Biochemist: How does a binder cover exposed hydrophobic side chains while accommodating the acidic and basic residues around them? That is the problem at this site on a DUF4351 domain-containing protein from Nonomuraea.

The target sequence is MGMQTYPYQGEYAESLLAEGEARGEAKGLLKILGVRGIAVPDEVRERIMACEDPAVVDGWLDRAFTVDSVEELFA

The starting minibinder, our first reference, is SRAEIRRIDRELAEVIVHMRILRRLARRFRRQIGTKPLAREKHASAKRILRVEERRFDRLVRRRDALVAAL

A model of the two together, with the target as the first chain:
């Protein structure tokens, strides 16, 4: 009965985007690094999450698919 | 179990956001093939990671449906 409808997804997803574009993008960045098996020390995780400039985080996202360590993300 | 449903809903919202980001990046990298040297590799990687998130989305939905049915 309407099993394909997930009304909660739009509302909560919009809430995450409303937290701030940079924060949502930072969470996406951390997910990408995690799936790729790139170690992210807690200190670096905090720095990424603290960034409030979406353009900076977008630049990191662009690099995230080719780096071999988190240090290369910031180079 | 209502607490677990709420937890799953939060995870689903995060996965949806991740998939939106990955789709955007995949489109960007696809457009760059032929003009940027790593674009093909980045596009393939973004698509692979997107599939991982899509599978996680499906598992979460199935788990949520089972929990709701058990109420």
């Amino acid at each position: 009965m309407g099993m394909q409808t997930y009304p909660y997804q739009g509302e909560y997803a919009e809430s995450l985007l409303a937290e701030g574009e940079a924060r949502g993008e930072a969470k996406g960045l951390l997910k990408i690094l995690g799936v790729r098996g790139i170690a992210v020390p807690d200190e670096v995780r905090e720095r990424i999450m603290a960034c409030e400039d979406p353009a900076v985080v977008d630049g990191w996202l662009d690099r995230a698919f080719t780096v071999d360590s988190v240090e290369e993300l910031f180079a | 179990s209502r607490a677990e449903i709420r937890r799953i809903d939060r995870e689903l919202a995060e996965v949806i956001v991740h998939m939106r980001i990955l789709r955007r990046l995949a489109r960007r990298f696809r457009r760059q093939i032929g003009t940027k040297p790593l674009a093909r590799e980045k596009h393939a990687s973004a698509k692979r990671i997107l599939r991982v998130e899509e599978r996680r989305f499906d598992r979460l939905v199935r788990r949520r449906d089972a929990l709701v049915a058990a109420l």

Structural biologist: The binder meets that surface with two helices. All the structures and binding effects here are computed, and only experiments could confirm them.

Biochemist: Is the binder substitution p.Phe29Asn bad news for binding?

Structural biologist: Yes, predicted binding suffers badly. Phe29, on the first helix, rests against target Asp62 and Phe65, whereas asparagine only grazes them. The smaller, polar side chain probably leaves that surface poorly covered.

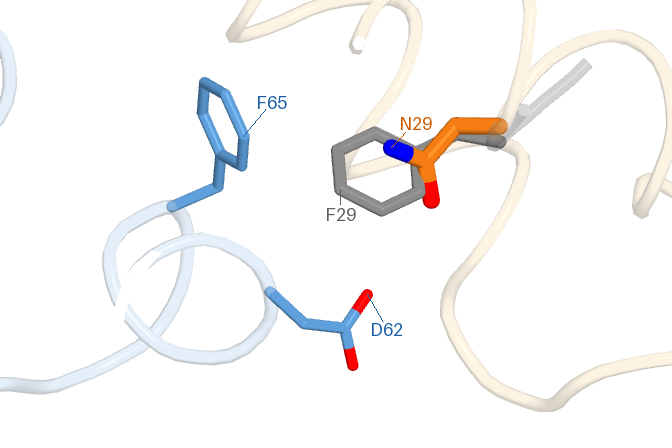
The p.Phe29Asn site, with the old side chain gray, the new one orange, and target Asp62 and Phe65 blue. These views use one predicted model apiece and draw its polar contacts as dashes; the text goes by what most predictions agree on, which may be fewer bonds.

Biochemist: Does the p.Ile16Thr mutant hold onto the target as well as the reference?

Structural biologist: Yes, and it is predicted to hold even better, so it becomes the reference. Ile16, on the first helix, touches target Gln9, while threonine has no lasting partner. A polar residue may suit this peripheral spot, but the contacts don't explain the gain.

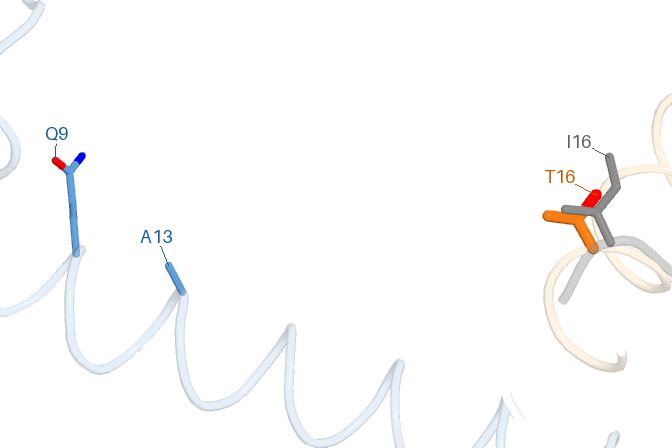
The p.Ile16Thr site with target Gln9 and Ala13.

Biochemist: Which direction does binding move with p.Ile21Met plus p.Ser45Ile?

Structural biologist: Sharply downward, in the prediction. On the first helix, Ile21 meets target Glu25 and Leu61; methionine keeps Leu61 but trades Glu25 for Gly28 and Ile32. On the second, position 45 touches target Phe65 either way. Either change could disturb the fit.

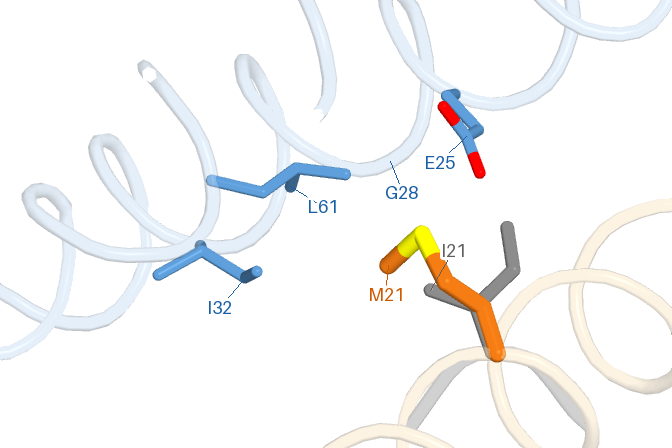
The p.Ile21Met site with target Glu25, Gly28, Ile32 and Leu61, the old binder overlaid on the new pose.

Biochemist: Tell me whether p.Arg24Gly gains or loses affinity.

Structural biologist: Neither; predicted affinity is about unchanged, and the reference stays. Glycine removes the salt bridges from this first-helix arginine to target Glu25 and Asp58. They may contribute little overall, since water competes for charged groups.

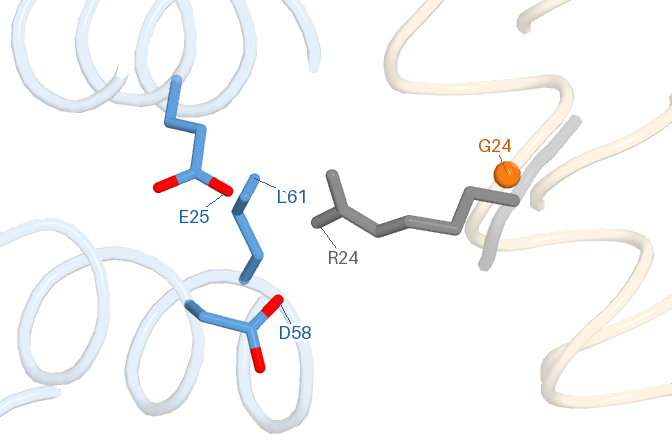
The p.Arg24Gly site with target Glu25, Asp58 and Leu61.

Biochemist: Does combining p.Leu22Arg with p.Ile49Ala hurt binding?

Structural biologist: Yes, predicted binding suffers severely. Leu22 on the first helix contacts target Ile32 and Phe65, and Ile49 on the second contacts Val35, Arg36 and Phe65. The mutant cannot be placed reliably. Adding charge and removing bulk plausibly spoil this hydrophobic cluster, though their effects are inseparable here.

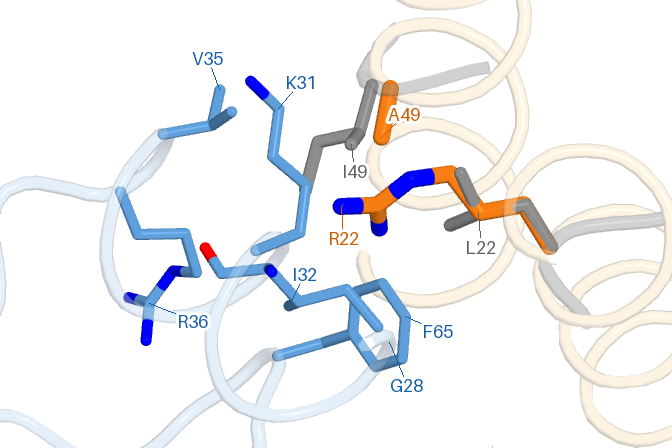
The p.Leu22Arg and p.Ile49Ala mutant overlaid on the earlier pose, near target Ile32, Val35, Arg36 and Phe65.

Biochemist: With p.Arg2Tyr and p.Ser45Val, does the binder hold on as well as before?

Structural biologist: No, it is predicted to hold less well. Position 2, early in the first helix, has no stable target contact with either residue, while Val45 touches target Phe65 as serine does. Both mutants with a branched, nonpolar residue at 45 lose ground, hinting that serine fits better, but neither isolates it.

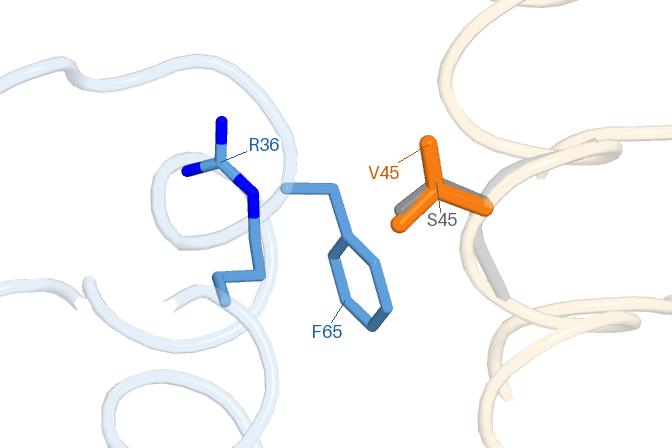
The p.Ser45Val site with target Arg36 and Phe65.

Biochemist: Which way does binding go with p.Ile49Phe?

Structural biologist: Steeply downward, as modelled. The ring keeps target Val35 and Phe65 and exchanges Arg36 for Ile32. Meanwhile binder Leu22 loses Ile32, and binder Lys42 and Ser45 lose Phe65. The extra bulk seems to crowd its neighbours away.

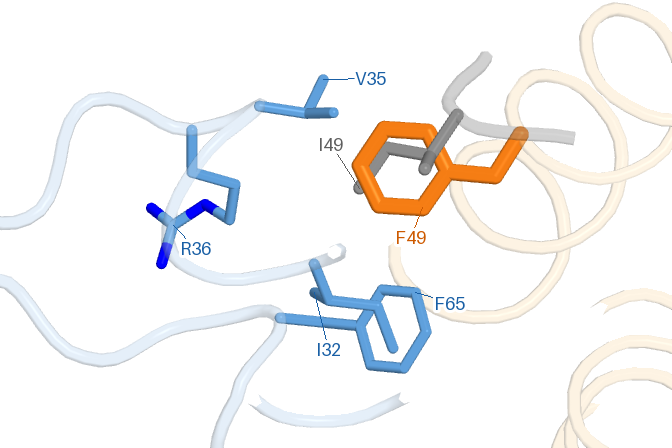
The p.Ile49Phe site with target Ile32, Val35, Arg36 and Phe65.

Biochemist: Does p.Leu25Phe with p.Phe57His gain or lose affinity?

Structural biologist: It gains predicted affinity, and both substitutions join Thr16 in the reference. Leu25, on the first helix, lies against target Leu61 and Phe65; phenylalanine also reaches Asp62. Binder Ser45 gains a hydrogen bond to the Phe65 backbone and Val52 a contact with target Val35, while Leu38 leaves target Thr66. Position 57, on the second helix, has no regular target partner before or after. Fuller packing at 25 is thus the likelier cause, though unproven.

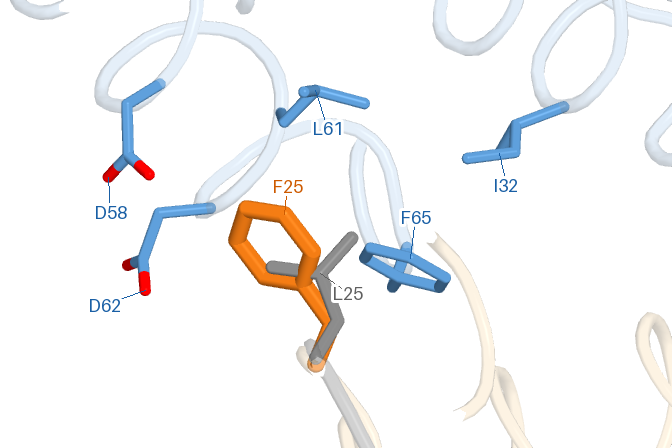
The p.Leu25Phe site with target Ile32, Asp58, Leu61, Asp62 and Phe65.

Biochemist: Is p.Ile21Met together with p.Lys42Gln bad news?

Structural biologist: Yes, computed binding suffers greatly. Lys42, on the second helix, forms a salt bridge with target Asp62, hydrogen-bonds to its backbone, and leans on Phe65 and Thr66. Glutamine keeps none of this. Met21 trades target Glu25 for Gly28, the binder shifts, and its Glu53 stops packing against target Lys31. Both substitutions may contribute.

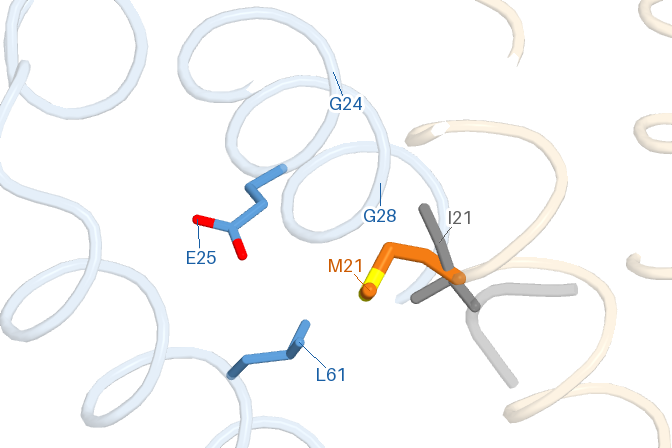
The p.Ile21Met site with target Gly24, Glu25, Gly28 and Leu61.

Biochemist: Does p.His18Arg keep the same grip on the target?

Structural biologist: No, its predicted grip is much weaker. His18, on the first helix, sits against target Lys31. Arginine adds contact with Gly28 but brings a positive charge beside that lysine, so repulsion is a plausible cause. Binder Glu53 also loses its salt bridge to Lys31, and Lys42 loses target Phe65.

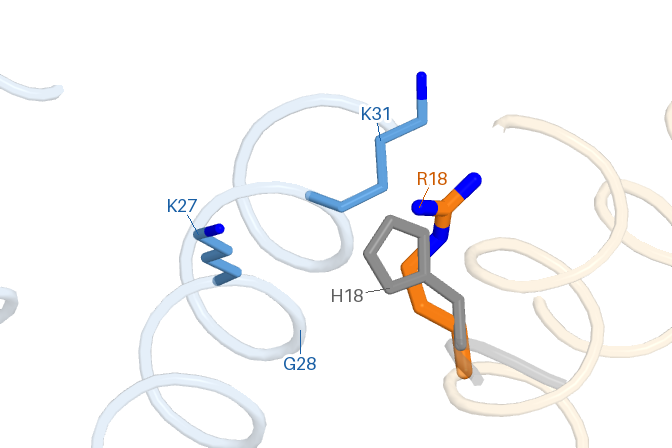
The p.His18Arg site with target Lys27, Gly28 and Lys31.

Biochemist: Where does binding move with p.Lys42Gln alone?

Structural biologist: Downward, by the prediction. The binder shifts, and glutamine touches target Val35 instead of Asp62, Phe65 and Thr66. Lysine's charge and reach appear to help position the binder. The loss is milder than with Met21 included, suggesting that methionine adds a cost in that pair.

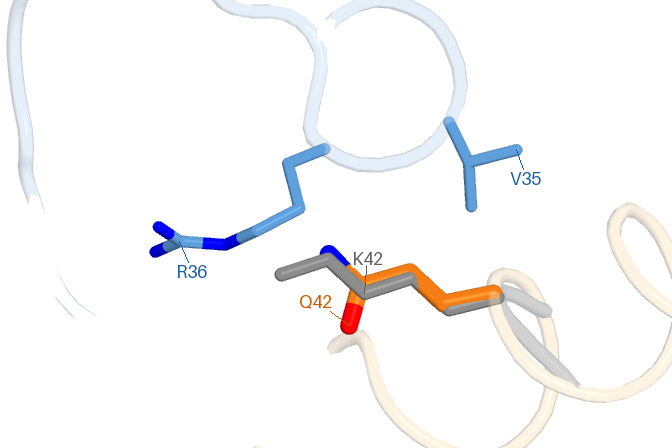
The p.Lys42Gln site with target Val35 and Arg36, the old binder overlaid on the new pose.

Biochemist: Tell me whether p.Phe29Leu gains or loses affinity.

Structural biologist: It loses a great deal of predicted affinity. No dependable arrangement emerges once the ring against target Asp62 and Phe65 is gone. Leucine is hydrophobic too, so that property alone seems insufficient.

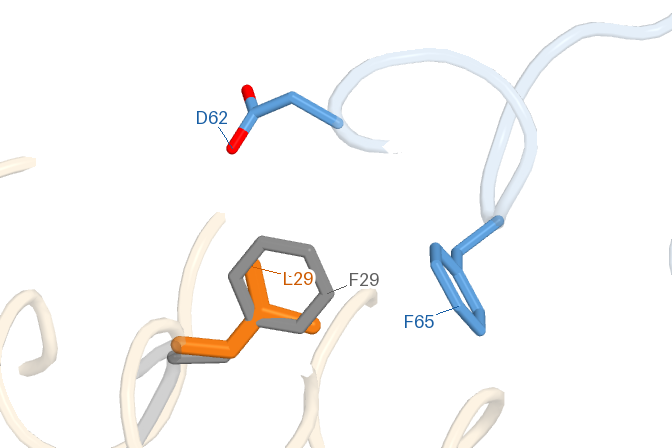
The p.Phe29Leu mutant overlaid on the earlier pose, with target Asp62 and Phe65.

Biochemist: Does binding suffer with p.Lys42Gln plus p.Ile49Val?

Structural biologist: Yes, heavily, in the model. The binder docks differently, with Gln42 again on target Val35. Ile49 spans target Ile32, Val35, Arg36 and Phe65, but valine meets only Lys31. Since this is worse than Gln42 alone, shortening residue 49 probably compounds the damage.

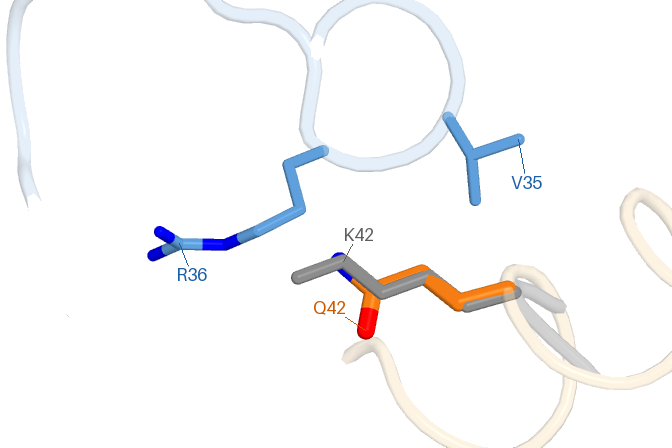
The p.Lys42Gln site in this double mutant with target Val35 and Arg36, the old binder overlaid on the new pose.

Biochemist: Does p.Phe29Tyr hold on as well as the reference?

Structural biologist: No, it is expected to hold less well. Tyrosine retains target Phe65 and replaces packing against Asp62 with hydrogen bonds to its side chain and backbone. Those bonds may not repay the cost of stripping water from the hydroxyl.

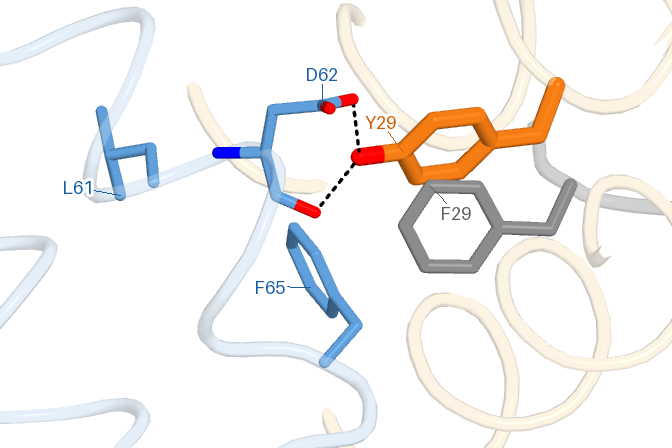
The p.Phe29Tyr site with target Leu61, Asp62 and Phe65.

Biochemist: Which direction does binding take with p.Ile21Arg?

Structural biologist: Predicted binding stays roughly flat, so the reference keeps isoleucine. Arginine preserves contact with target Glu25 and Leu61, reaches Gly28, and adds a Glu25 salt bridge and a hydrogen bond to the Gly24 backbone. However, the bridges from binder Arg24 to target Asp58 and binder Glu53 to target Lys31 disappear, perhaps cancelling the gains.

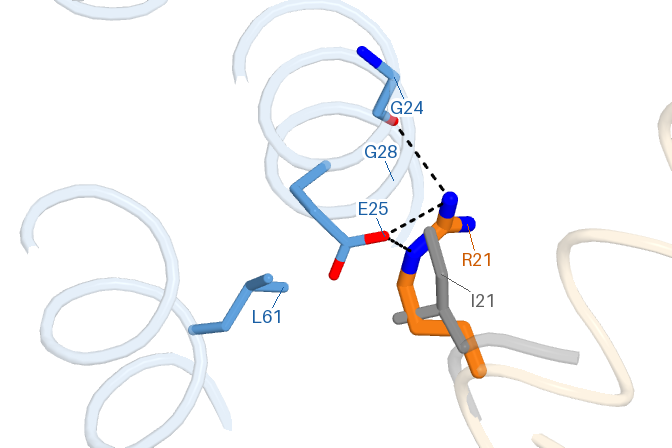
The p.Ile21Arg site with target Gly24, Glu25, Gly28 and Leu61.

Biochemist: Is affinity gained or lost with p.Phe29Ile?

Structural biologist: Lost, by a large predicted margin. The mutant's placement is too uncertain to assign contacts. Branched isoleucine presumably cannot reproduce the flat face that phenylalanine offers target Asp62 and Phe65.

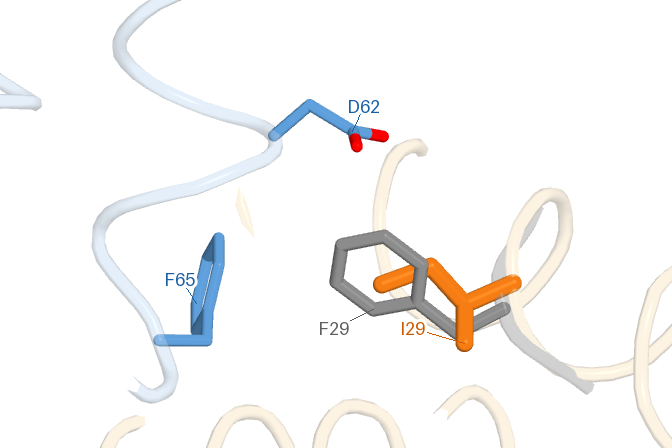
The p.Phe29Ile mutant overlaid on the earlier pose, with target Asp62 and Phe65.

Biochemist: Is p.His18Arg paired with p.Arg55Ala bad for binding?

Structural biologist: Yes, modelled binding falls a long way. Position 55, on the second helix, makes no persistent target contact in either form. Arg18 again approaches target Gly28 and Lys31, and binder Glu53 loses its bridge. Removing a positive charge elsewhere apparently leaves the local repulsion unrelieved.

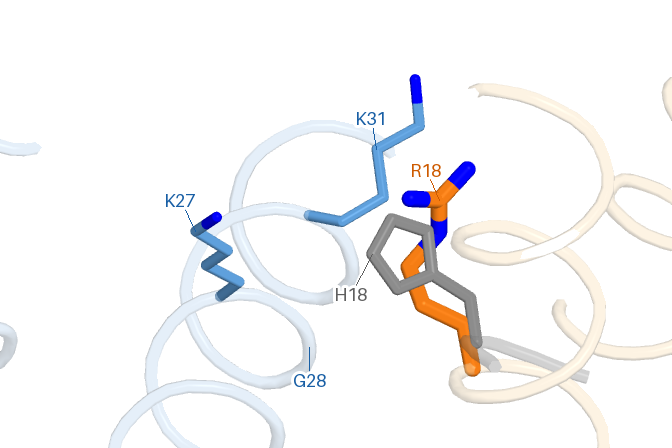
The p.His18Arg site in this double mutant with target Lys27, Gly28 and Lys31.

Biochemist: Does the mutant with p.His18Tyr and p.Arg28Asn hold on as well?

Structural biologist: No, its predicted hold is far weaker. The binder adopts another pose, with Tyr18 spreading beyond target Lys31 to Lys27 and Gly28. On the first helix, Arg28 bridges target Asp58 and Asp62, whereas asparagine touches Phe65. Lost charge pairing, added bulk or both could be responsible.

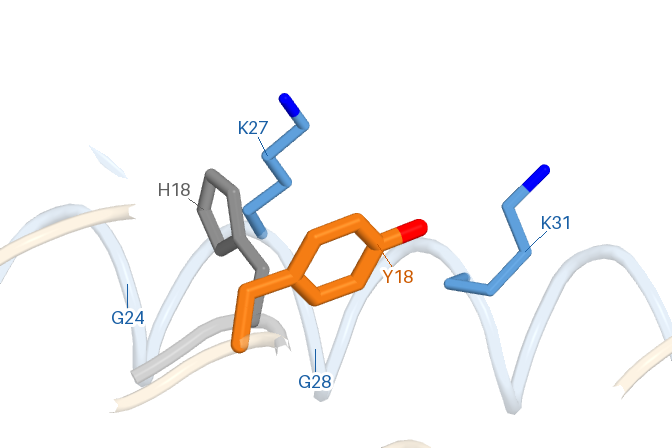
The p.His18Tyr site with target Gly24, Lys27, Gly28 and Lys31, the old binder overlaid on the new pose.

Biochemist: Does p.Phe29Trp gain or lose affinity?

Structural biologist: It loses predicted affinity dramatically, and no trustworthy pose emerges. Tryptophan is aromatic, but probably too large for phenylalanine's place beside target Asp62 and Phe65.

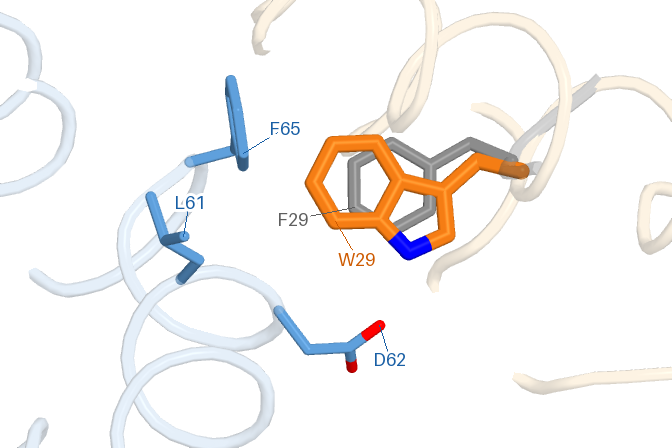
The p.Phe29Trp mutant overlaid on the earlier pose, with target Leu61, Asp62 and Phe65.

Biochemist: Which design comes out best overall?

Structural biologist: The one carrying p.Ile16Thr, p.Leu25Phe and p.Phe57His. It is predicted to bind better than the start, with a confidently modelled interface.

Its sequence is SRAEIRRIDRELAEVTVHMRILRRFARRFRRQIGTKPLAREKHASAKRILRVEERRHDRLVRRRDALVAAL

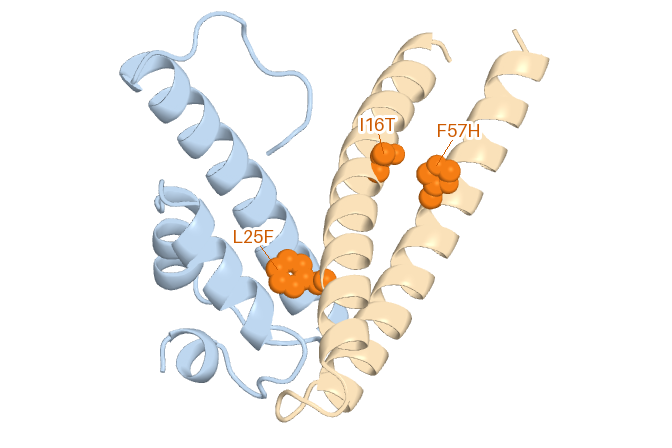
The final complex, with the target pale blue, the binder pale orange, and side chains differing from the start as orange spheres.

Biochemist: So what does this target want from a binder?

Structural biologist: The predictions favor closely fitted nonpolar packing around target Phe65, Leu61, Ile32 and Val35, supplied by binder Leu22, Phe25, Phe29 and Ile49. At 29, phenylalanine beats every smaller, larger or more polar replacement tried. At 49, isoleucine is preferred over a ring and probably over shorter chains. Support for Leu22, Phe25 and the small, polar Ser45 comes only from paired substitutions.

Around that core, the predictions favor binder Lys42 against target Asp62, histidine over arginine at 18 beside target Lys31, and threonine over isoleucine at 16. Binder Arg28 may be worth keeping, while Arg24 appears dispensable, and position 21 accepts isoleucine or arginine, with methionine suspect. The predictions argue against crowding the core, bringing like charges together, or counting on extra hydrogen bonds to improve predicted binding.